Side-chain swaps in a nanobody against a BolA-like protein

This site on a BolA-like protein from leotiomyceta asks a binder to handle several kinds of chemistry at once. A helical face mixes aromatic, methionine and alanine side chains with charged arginines. Beside it lie a polar loop and strands that offer both nonpolar surface and backbone hydrogen-bonding groups.

Target sequence: MSSTSATPLEDAIRAKLTAALSPITLEIYNDSHLHSHHKAMAGVTSKETHFRLVIISDSFAAKMQPARHRMIYALLRDEMAQEGGIHALQLRTLTPEEEKRQQKKKAAEAAAKEAAKEERSAAGKAEAEPTQA

Starting nanobody (VHH) sequence: QVQLQESGGGLVQPGGSLRLSCAASGFTLSDFYMRWYRQAPGEEREFVAFIIIGGDFINYADSVKGRFTISRDNGKNTLYLQMNSLKPEDTAVYFCVASSIGTPESWGQGTQVTVSS

Modelled complex:
């Protein structure tokens, strides 16, 4: 059942990283996605040569970023070796704990921004002379 | 602009050794994924070896593992391929290739290696 895949290299990356790292999150971005309107209109398949990967996995625990990246290079060595394969990788590798920490920080920043917006709105209403009996 | 110049090819007896060089200009070699490929007449190009950005991960084709060594000298901005225990099947044009996130793949002109008795 080898259906025609528009992204055969991405499919291989997904399969290999999923099998090896059991990631909680795996996002795969092809740089040609930035030109998807050309791809959809032209009918020409773009090469899959430049990827950005976001990988969240417990397998990265107790490892510094260089060691995590070496794990990815080892897993994808065939895809990096083949002609027309991966020419460049941009890697963002996190543990679930690190990702939770980042999400909590992002949520706190968003809440602080929303609270500041509500404070300005409330101050505007106070200036409009609140009604008293 | 990225420019690559291979050298060091030649004629050698089976069992001999050659060292290929790939001098890079227009970029810092350690910021790029560097590869060696080879192509025999009438054949498709074949992967030989790669070294990643930073140089702390290296991979070889099974057919050359243990005989070939990829390395680099950042001070000379040069990539090397040490080829030992050469066999007639290693006969090919050898290409140095560079790539990075922000650039397309760049190829050298190639250097001929001939292993013949």
């Amino acid at each position: 059942m080898s259906s025609t895949s528009a992204t055969p290299l991405e499919d291989a990356i997904r399969a290999k990283l999923t099998a090896a790292l059991s990631p909680i999150t795996l996002e795969i971005y092809n740089d040609s996605h930035l030109h998807s309107h050309h791809k959809a209109m032209a009918g020409v398949t773009s090469k899959e040569t430049h990827f950005r990967l976001v990988i969240i996995s417990d397998s990265f625990a107790a490892k510094m970023q260089p060691a995590r990246h070496r794990m990815i290079y080892a897993l994808l060595r065939d895809e990096m070796a083949q002609e027309g394969g991966i020419h460049a990788l941009q890697l963002r590798t996190l543990t679930p704990e690190e990702e939770k920490r980042q999400q909590k920080k992002k949520a706190a920043e968003a809440a602080a921004k929303e609270a500041a917006k509500e404070e300005r709105s409330a101050a505007g209403k106070a200036e409009a002379e609140p009604t008293q009996a | 602009q990225v420019q690559l110049q291979e050298s060091g090819g030649g004629l050698v007896q089976p069992g001999g050794s050659l060292r290929l060089s790939c001098a890079a200009s227009g970029f810092t070699l350690s910021d790029f994924y560097m590869r060696w490929y080879r192509q025999a007449p009438g054949e498709e190009r074949e992967f030989v070896a790669f070294i990643i950005i930073g140089g702390d991960f290296i991979n070889y084709a099974d057919s050359v593992k243990g005989r070939f060594t990829i390395s680099r000298d950042n001070g000379k901005n040069t990539l090397y391929l040490q080829m030992n225990s050469l066999k007639p099947e290693d006969t090919a044009v050898y290409f140095c290739v560079a790539s990075s996130i922000g650039t397309p793949e760049s190829w050298g002109q190639g250097t001929q290696v001939t292993v013949s008795s």

Residues are numbered sequentially along each chain, not by an antibody scheme. Every structure here, and every gain, loss or lack of change in affinity, was a computational estimate and not a measurement.

In the starting model, the binder's CDR2 lay against the target's helical face from Arg70 to Ala81, while its framework met target Ala81 and Glu83. CDR1 reached target Met80 and nearby backbone, and CDR3 ran along target His87 to Gln90 and touched His50. Each variant was built on and compared with the template, the best design up to that point.

The first variant carried G102Y in CDR3, and predicted affinity increased. Binder Gly102 had made no steady contact, and the tyrosine only grazed target His35. So light a touch did not readily explain the gain, although replacing a flexible glycine may have steadied the loop. This variant became the template.

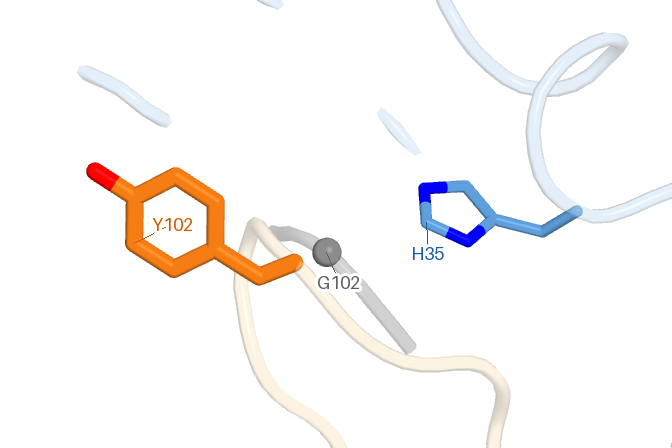
G102Y near target His35, with the old binder laid onto the new pose; in the close-ups the old side chain is gray, the new one orange and target residues blue. Dashes in these pictures mark polar contacts in a single prediction; the description keeps to bonds found in a majority of the models.

Y33L in CDR1, combined with F50A and I52V in CDR2, was expected to reduce affinity sharply. In the template, binder Tyr33 had rested against target Met80 and Ala88 and hydrogen-bonded to the backbone of Leu89. Binder Phe50 had covered target Met80 and Ala81, and binder Ile52 had met Tyr73 and Met80. The variant gave no reliable model of the complex. All three swaps shrank side chains around the same methionine, which may have left it poorly covered, but their effects could not be separated.

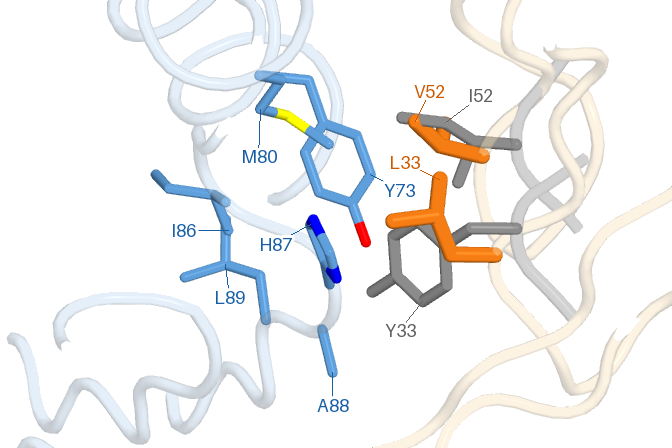
Y33L and I52V with target Tyr73, Met80 and Ile86 to Leu89.

Pairing F50A with S106R in CDR3 came out far behind in the prediction. Binder Ser106 had no lasting contact to lose, whereas an alanine at position 50 could hardly replace a phenyl ring over target Met80 and Ala81. The binder could no longer be placed with confidence. Loss of the ring was the likelier cause, though the added arginine could also have interfered.

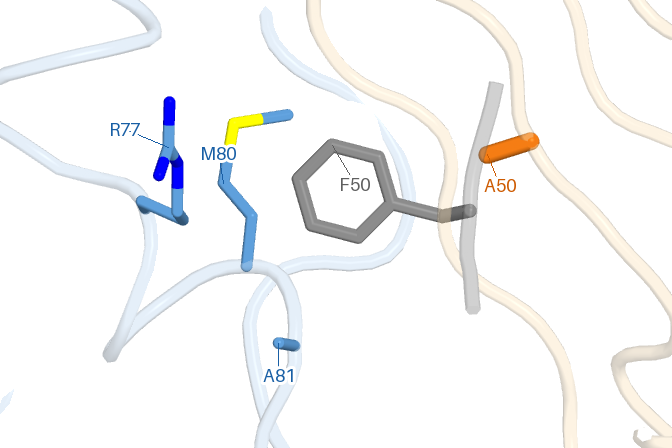
F50A with target Arg77, Met80 and Ala81.

With F57Y alone in CDR2, predicted affinity was lower. The tyrosine lay against target Tyr73 and Ala74 just as the phenylalanine had, so its hydroxyl found no new partner. Elsewhere, binder framework Arg45 lost its packing against target Glu83. The local contacts did not account for the decrease, and the template kept Phe57.

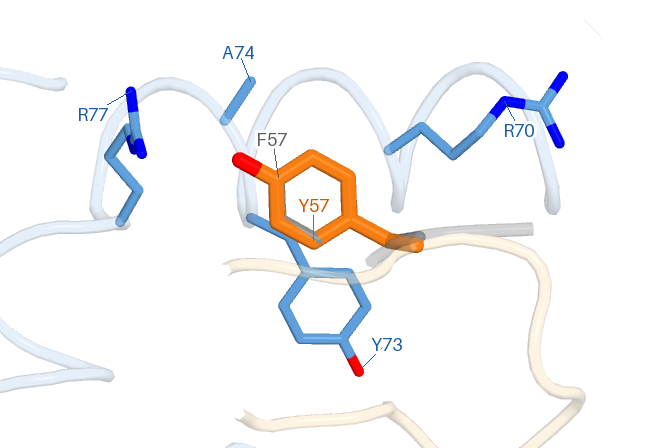
F57Y with target Arg70, Tyr73, Ala74 and Arg77.

A variant with R35L in CDR1 and S99Y and S106K in CDR3 was predicted to bind far more weakly. Binder Arg35 had hydrogen-bonded to the backbone of target Met80 and Ile86, which a leucine side chain cannot do. Binder Ser99 had sat against target His87 and bonded to its backbone, where a tyrosine may have been too bulky. Position 106 had been free of steady contacts. No dependable pose emerged, and no single swap could be blamed.

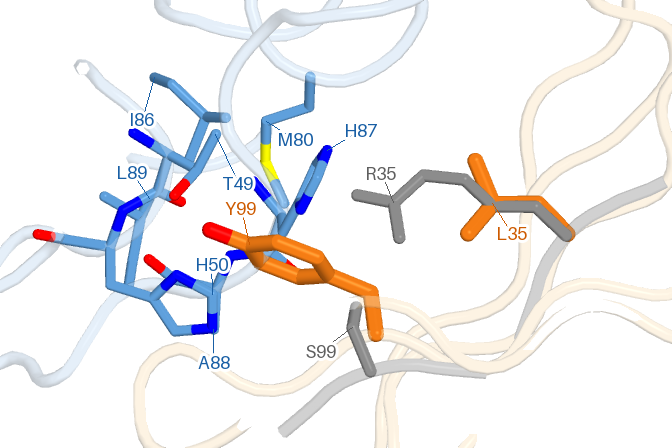
S99Y and R35L laid onto the earlier design's pose, with target His50, Met80 and Ile86 to Leu89.

Predicted affinity also fell steeply with Y33I and F50G together. Isoleucine could not supply the hydrogen bond from binder Tyr33 to the target's Leu89 backbone, and glycine left no side chain to cover target Met80 and Ala81. The complex was again too uncertain to interpret. Each variant that removed the Phe50 ring had now fared this way, pointing to its importance, although it was never changed alone.

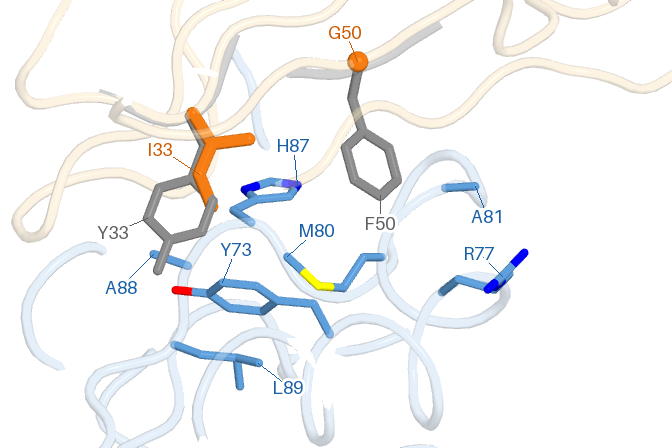
Y33I and F50G laid onto the earlier design's pose, with target Tyr73, Arg77, Met80, Ala81 and His87 to Leu89.

The combination of R35V, I52L and I101L left predicted affinity much lower. Valine removed the group with which binder Arg35 had bonded to target backbone. The leucines kept the size but changed the branching of two binder isoleucines, Ile52 on target Tyr73 and Met80, and Ile101 on target Ala88, Leu89 and Gln90. With no trustworthy pose to inspect, lost hydrogen bonds and altered fit both remained plausible causes.

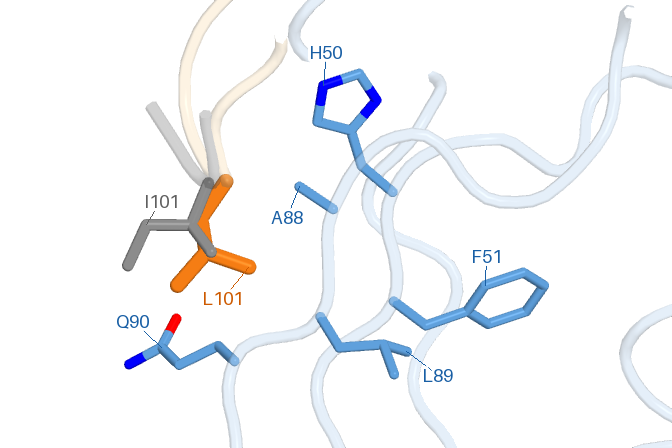
I101L laid onto the earlier design's pose, with target His50, Phe51 and Ala88 to Gln90.

D56N in CDR2 left predicted affinity essentially unchanged. Binder Asp56 had formed a salt bridge with target Arg70, and the neutral asparagine still lay against that arginine. The charge pair apparently added little, as often happens when water competes for both partners. The template retained Asp56.

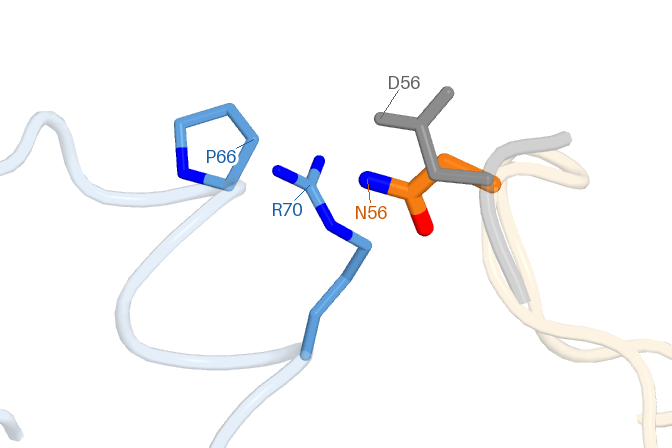
D56N with target Pro66 and Arg70.

I53G in CDR2 and I101M in CDR3, made together, came out ahead in the prediction. Binder position 53 had no steady contact before or after. Met101 kept the isoleucine's contacts with target Ala88, Leu89 and Gln90, reached on to Phe51, and made a backbone hydrogen bond to target His35. Binder Phe50 also gained contact with target Arg77. A long, flexible methionine plausibly fitted across the strands better, though the glycine might have helped by relaxing CDR2. Both swaps entered the template.

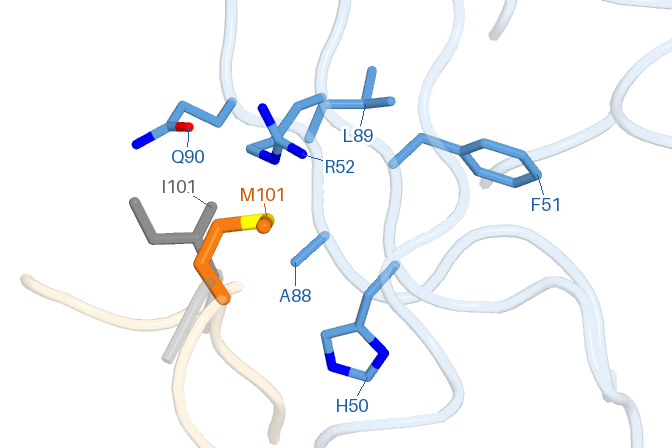
I101M with target His50 to Arg52 and Ala88 to Gln90.

When I52L was made on its own, predicted affinity decreased. Binder Ile52 had touched both target Tyr73 and Met80, but leucine reached only Tyr73, and binder Phe50 lost contact with target Arg77 and Ala81. Binder Tyr33 gained packing and a hydrogen bond with target Tyr73, and binder Asp56 formed its salt bridge with Arg70, yet these did not compensate. Isoleucine's branching seemed to suit the close packing on this helix.

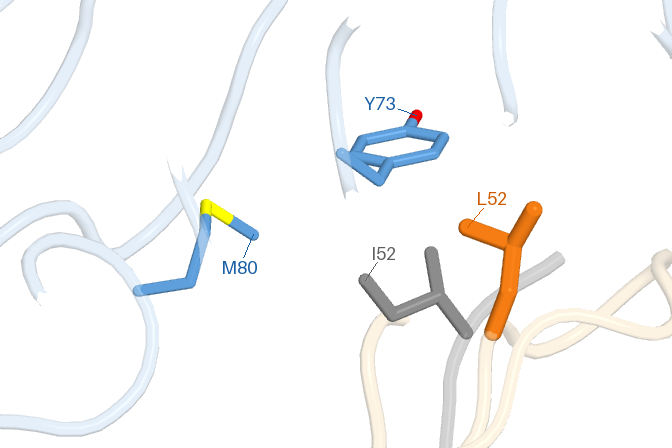
I52L with target Tyr73 and Met80.

The CDR2 swap N59Q was expected to reduce affinity. Both amides lay against target Arg77, but with glutamine present, binder Phe50 no longer touched that arginine. The extra methylene may have disturbed how the two binder residues shared it, and Asn59 stayed.

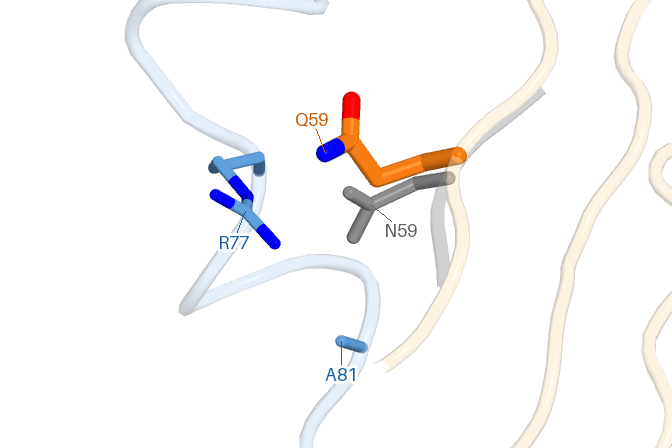
N59Q with target Arg77 and Ala81.

S99R with Y102A, both in CDR3, brought a large drop in predicted affinity. The small Ser99 had fitted against target His87 and bonded to its backbone, while binder Tyr102 had only brushed target His35 and Gln90. The variant had no well-defined binding position. Arginine may have crowded His87, as suspected for tyrosine at position 99, but the variant also gave up the previously favorable Tyr102.

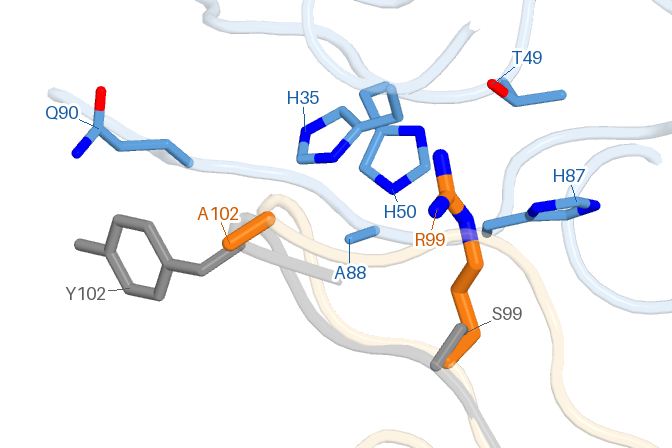
S99R and Y102A laid onto the earlier design's pose, with target His35, His50, His87, Ala88 and Gln90.

T103H in CDR3 made no appreciable difference to predicted affinity. Threonine and histidine both hydrogen-bonded to target His50 through the binder's backbone, which probably explained the indifference to the side chain. The template kept Thr103.

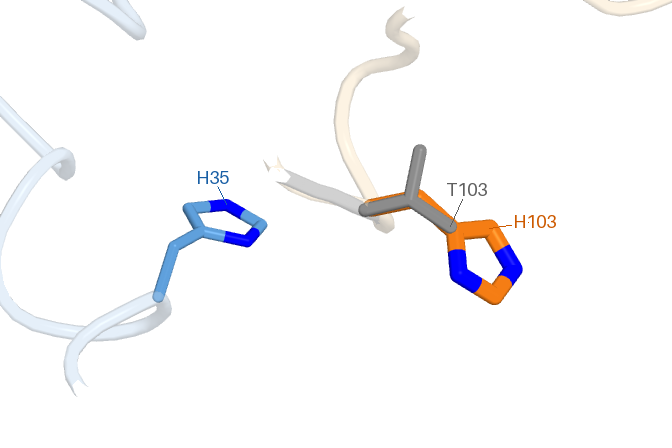
T103H near target His35.

The M101T variant was predicted to bind more weakly. Threonine still touched target Ala88 and Gln90, but lost the methionine's contacts with Phe51 and Leu89 and the backbone hydrogen bond to target His35. This single swap supported the idea that the strands favored a long nonpolar side chain over a short polar one, and Met101 was retained.

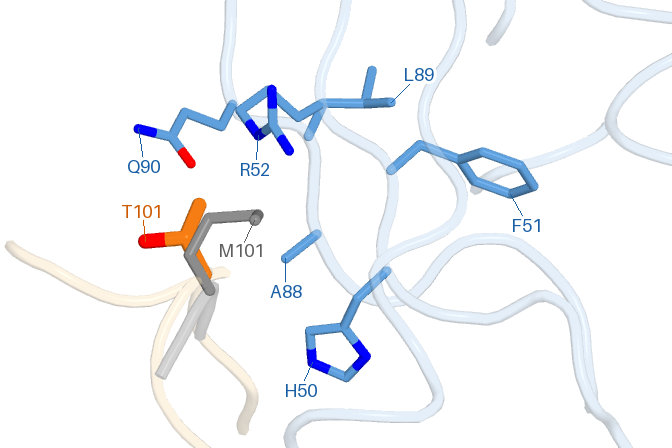
M101T with target His50 to Arg52 and Ala88 to Gln90.

Together, F57S and S99T were expected to reduce affinity greatly. Binder Phe57 had spanned target Arg70, Tyr73 and Ala74, whereas serine touched only Tyr73. Thr99 preserved the hydrogen bond to the target's His87 backbone but not the packing against that residue. Binder Tyr37, Phe50 and Thr103 also lost contacts with target Glu83, Ala81 and His50, respectively. New ones from binder Tyr33 to target Leu89, Asp56 to Arg70 and Tyr102 to Gln90 did not offset this. The smaller footprint on the helix was a plausible cause, but either swap could have shifted the interface.

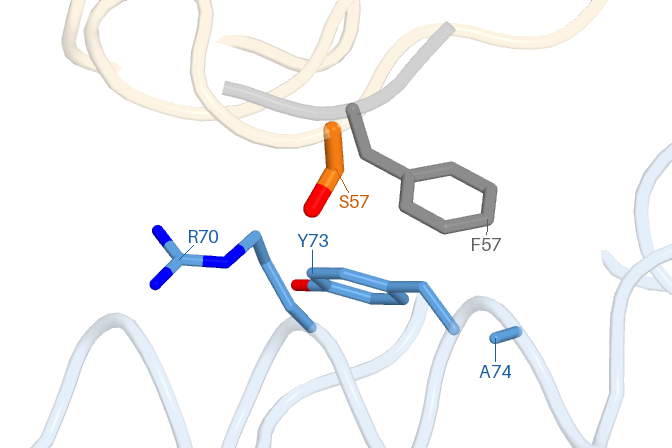
F57S with target Arg70, Tyr73 and Ala74.

With Y33L, F57Y and T103S combined, predicted affinity was higher. Binder Leu33 stayed on target Met80 and met His87, giving up the tyrosine's contact with Ala88 and its hydrogen bond to Leu89. Binder Tyr57 kept target Tyr73 and Ala74 but not Arg70, and binder Ser103 preserved the backbone bond to target His50. Binder Arg35 lost its bond to the Met80 backbone. These contacts did not explain the gain, and no one swap could be credited. F57Y had been unfavorable alone on an earlier template, and Y33L had appeared in a poor variant that also shrank Phe50 and Ile52, so context probably mattered. All three swaps were kept.

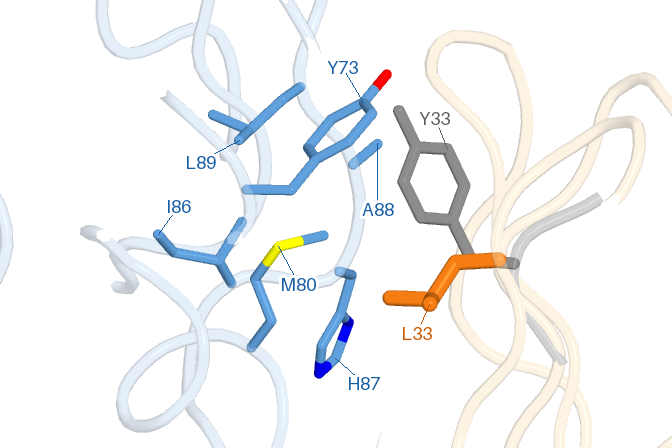
Y33L with target Tyr73, Met80 and Ile86 to Leu89.

That last variant was the best overall, carrying Y33L, I53G, F57Y, I101M, G102Y and T103S. It came out far ahead of the starting nanobody in the prediction, with moderate confidence in its modelled interface.

Final sequence: QVQLQESGGGLVQPGGSLRLSCAASGFTLSDFLMRWYRQAPGEEREFVAFIIGGGDYINYADSVKGRFTISRDNGKNTLYLQMNSLKPEDTAVYFCVASSMYSPESWGQGTQVTVSS

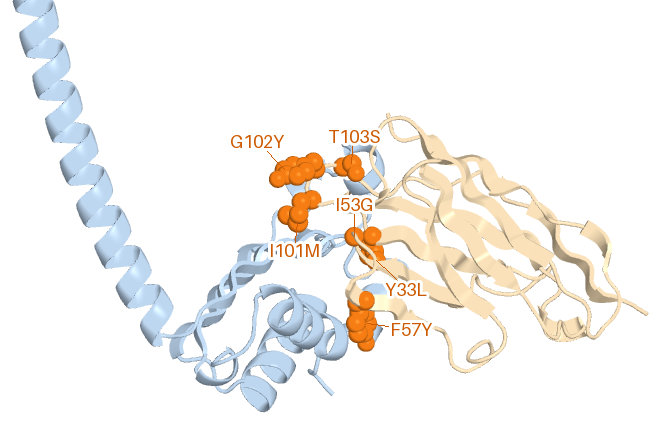
The whole final complex, with the target pale blue, the binder pale orange and side chains that differ from the start as orange spheres.

For this target, the predictions favored close nonpolar coverage of the helical face. That meant binder Phe50 over target Arg77, Met80 and Ala81, a branched Ile52 on Tyr73 and Met80, an aromatic ring at binder position 57 on Tyr73 and Ala74, and a short Asn59 beside Arg77. Leucine could serve at binder position 33 with Phe50 and Ile52 in place. In CDR3, they favored a small serine at 99 against target His87, a long methionine at 101 across target Phe51, Arg52 and Ala88 to Gln90, and tyrosine over glycine at 102. The charge at binder position 56 and the side chain at 103 seemed to matter little. Binder framework Tyr37, Arg45, Phe47 and Trp107 met target Ala81 or Glu83, and binder Glu105 bonded to His87, but none was varied.

The single swaps argued against leucine at binder position 52, glutamine at 59 and threonine at 101. On the weaker evidence of combined swaps, the predictions also disfavored stripping the ring from 50 or 57, enlarging 99, and making Arg35 nonpolar, even though that arginine had no steady target contact in the final model.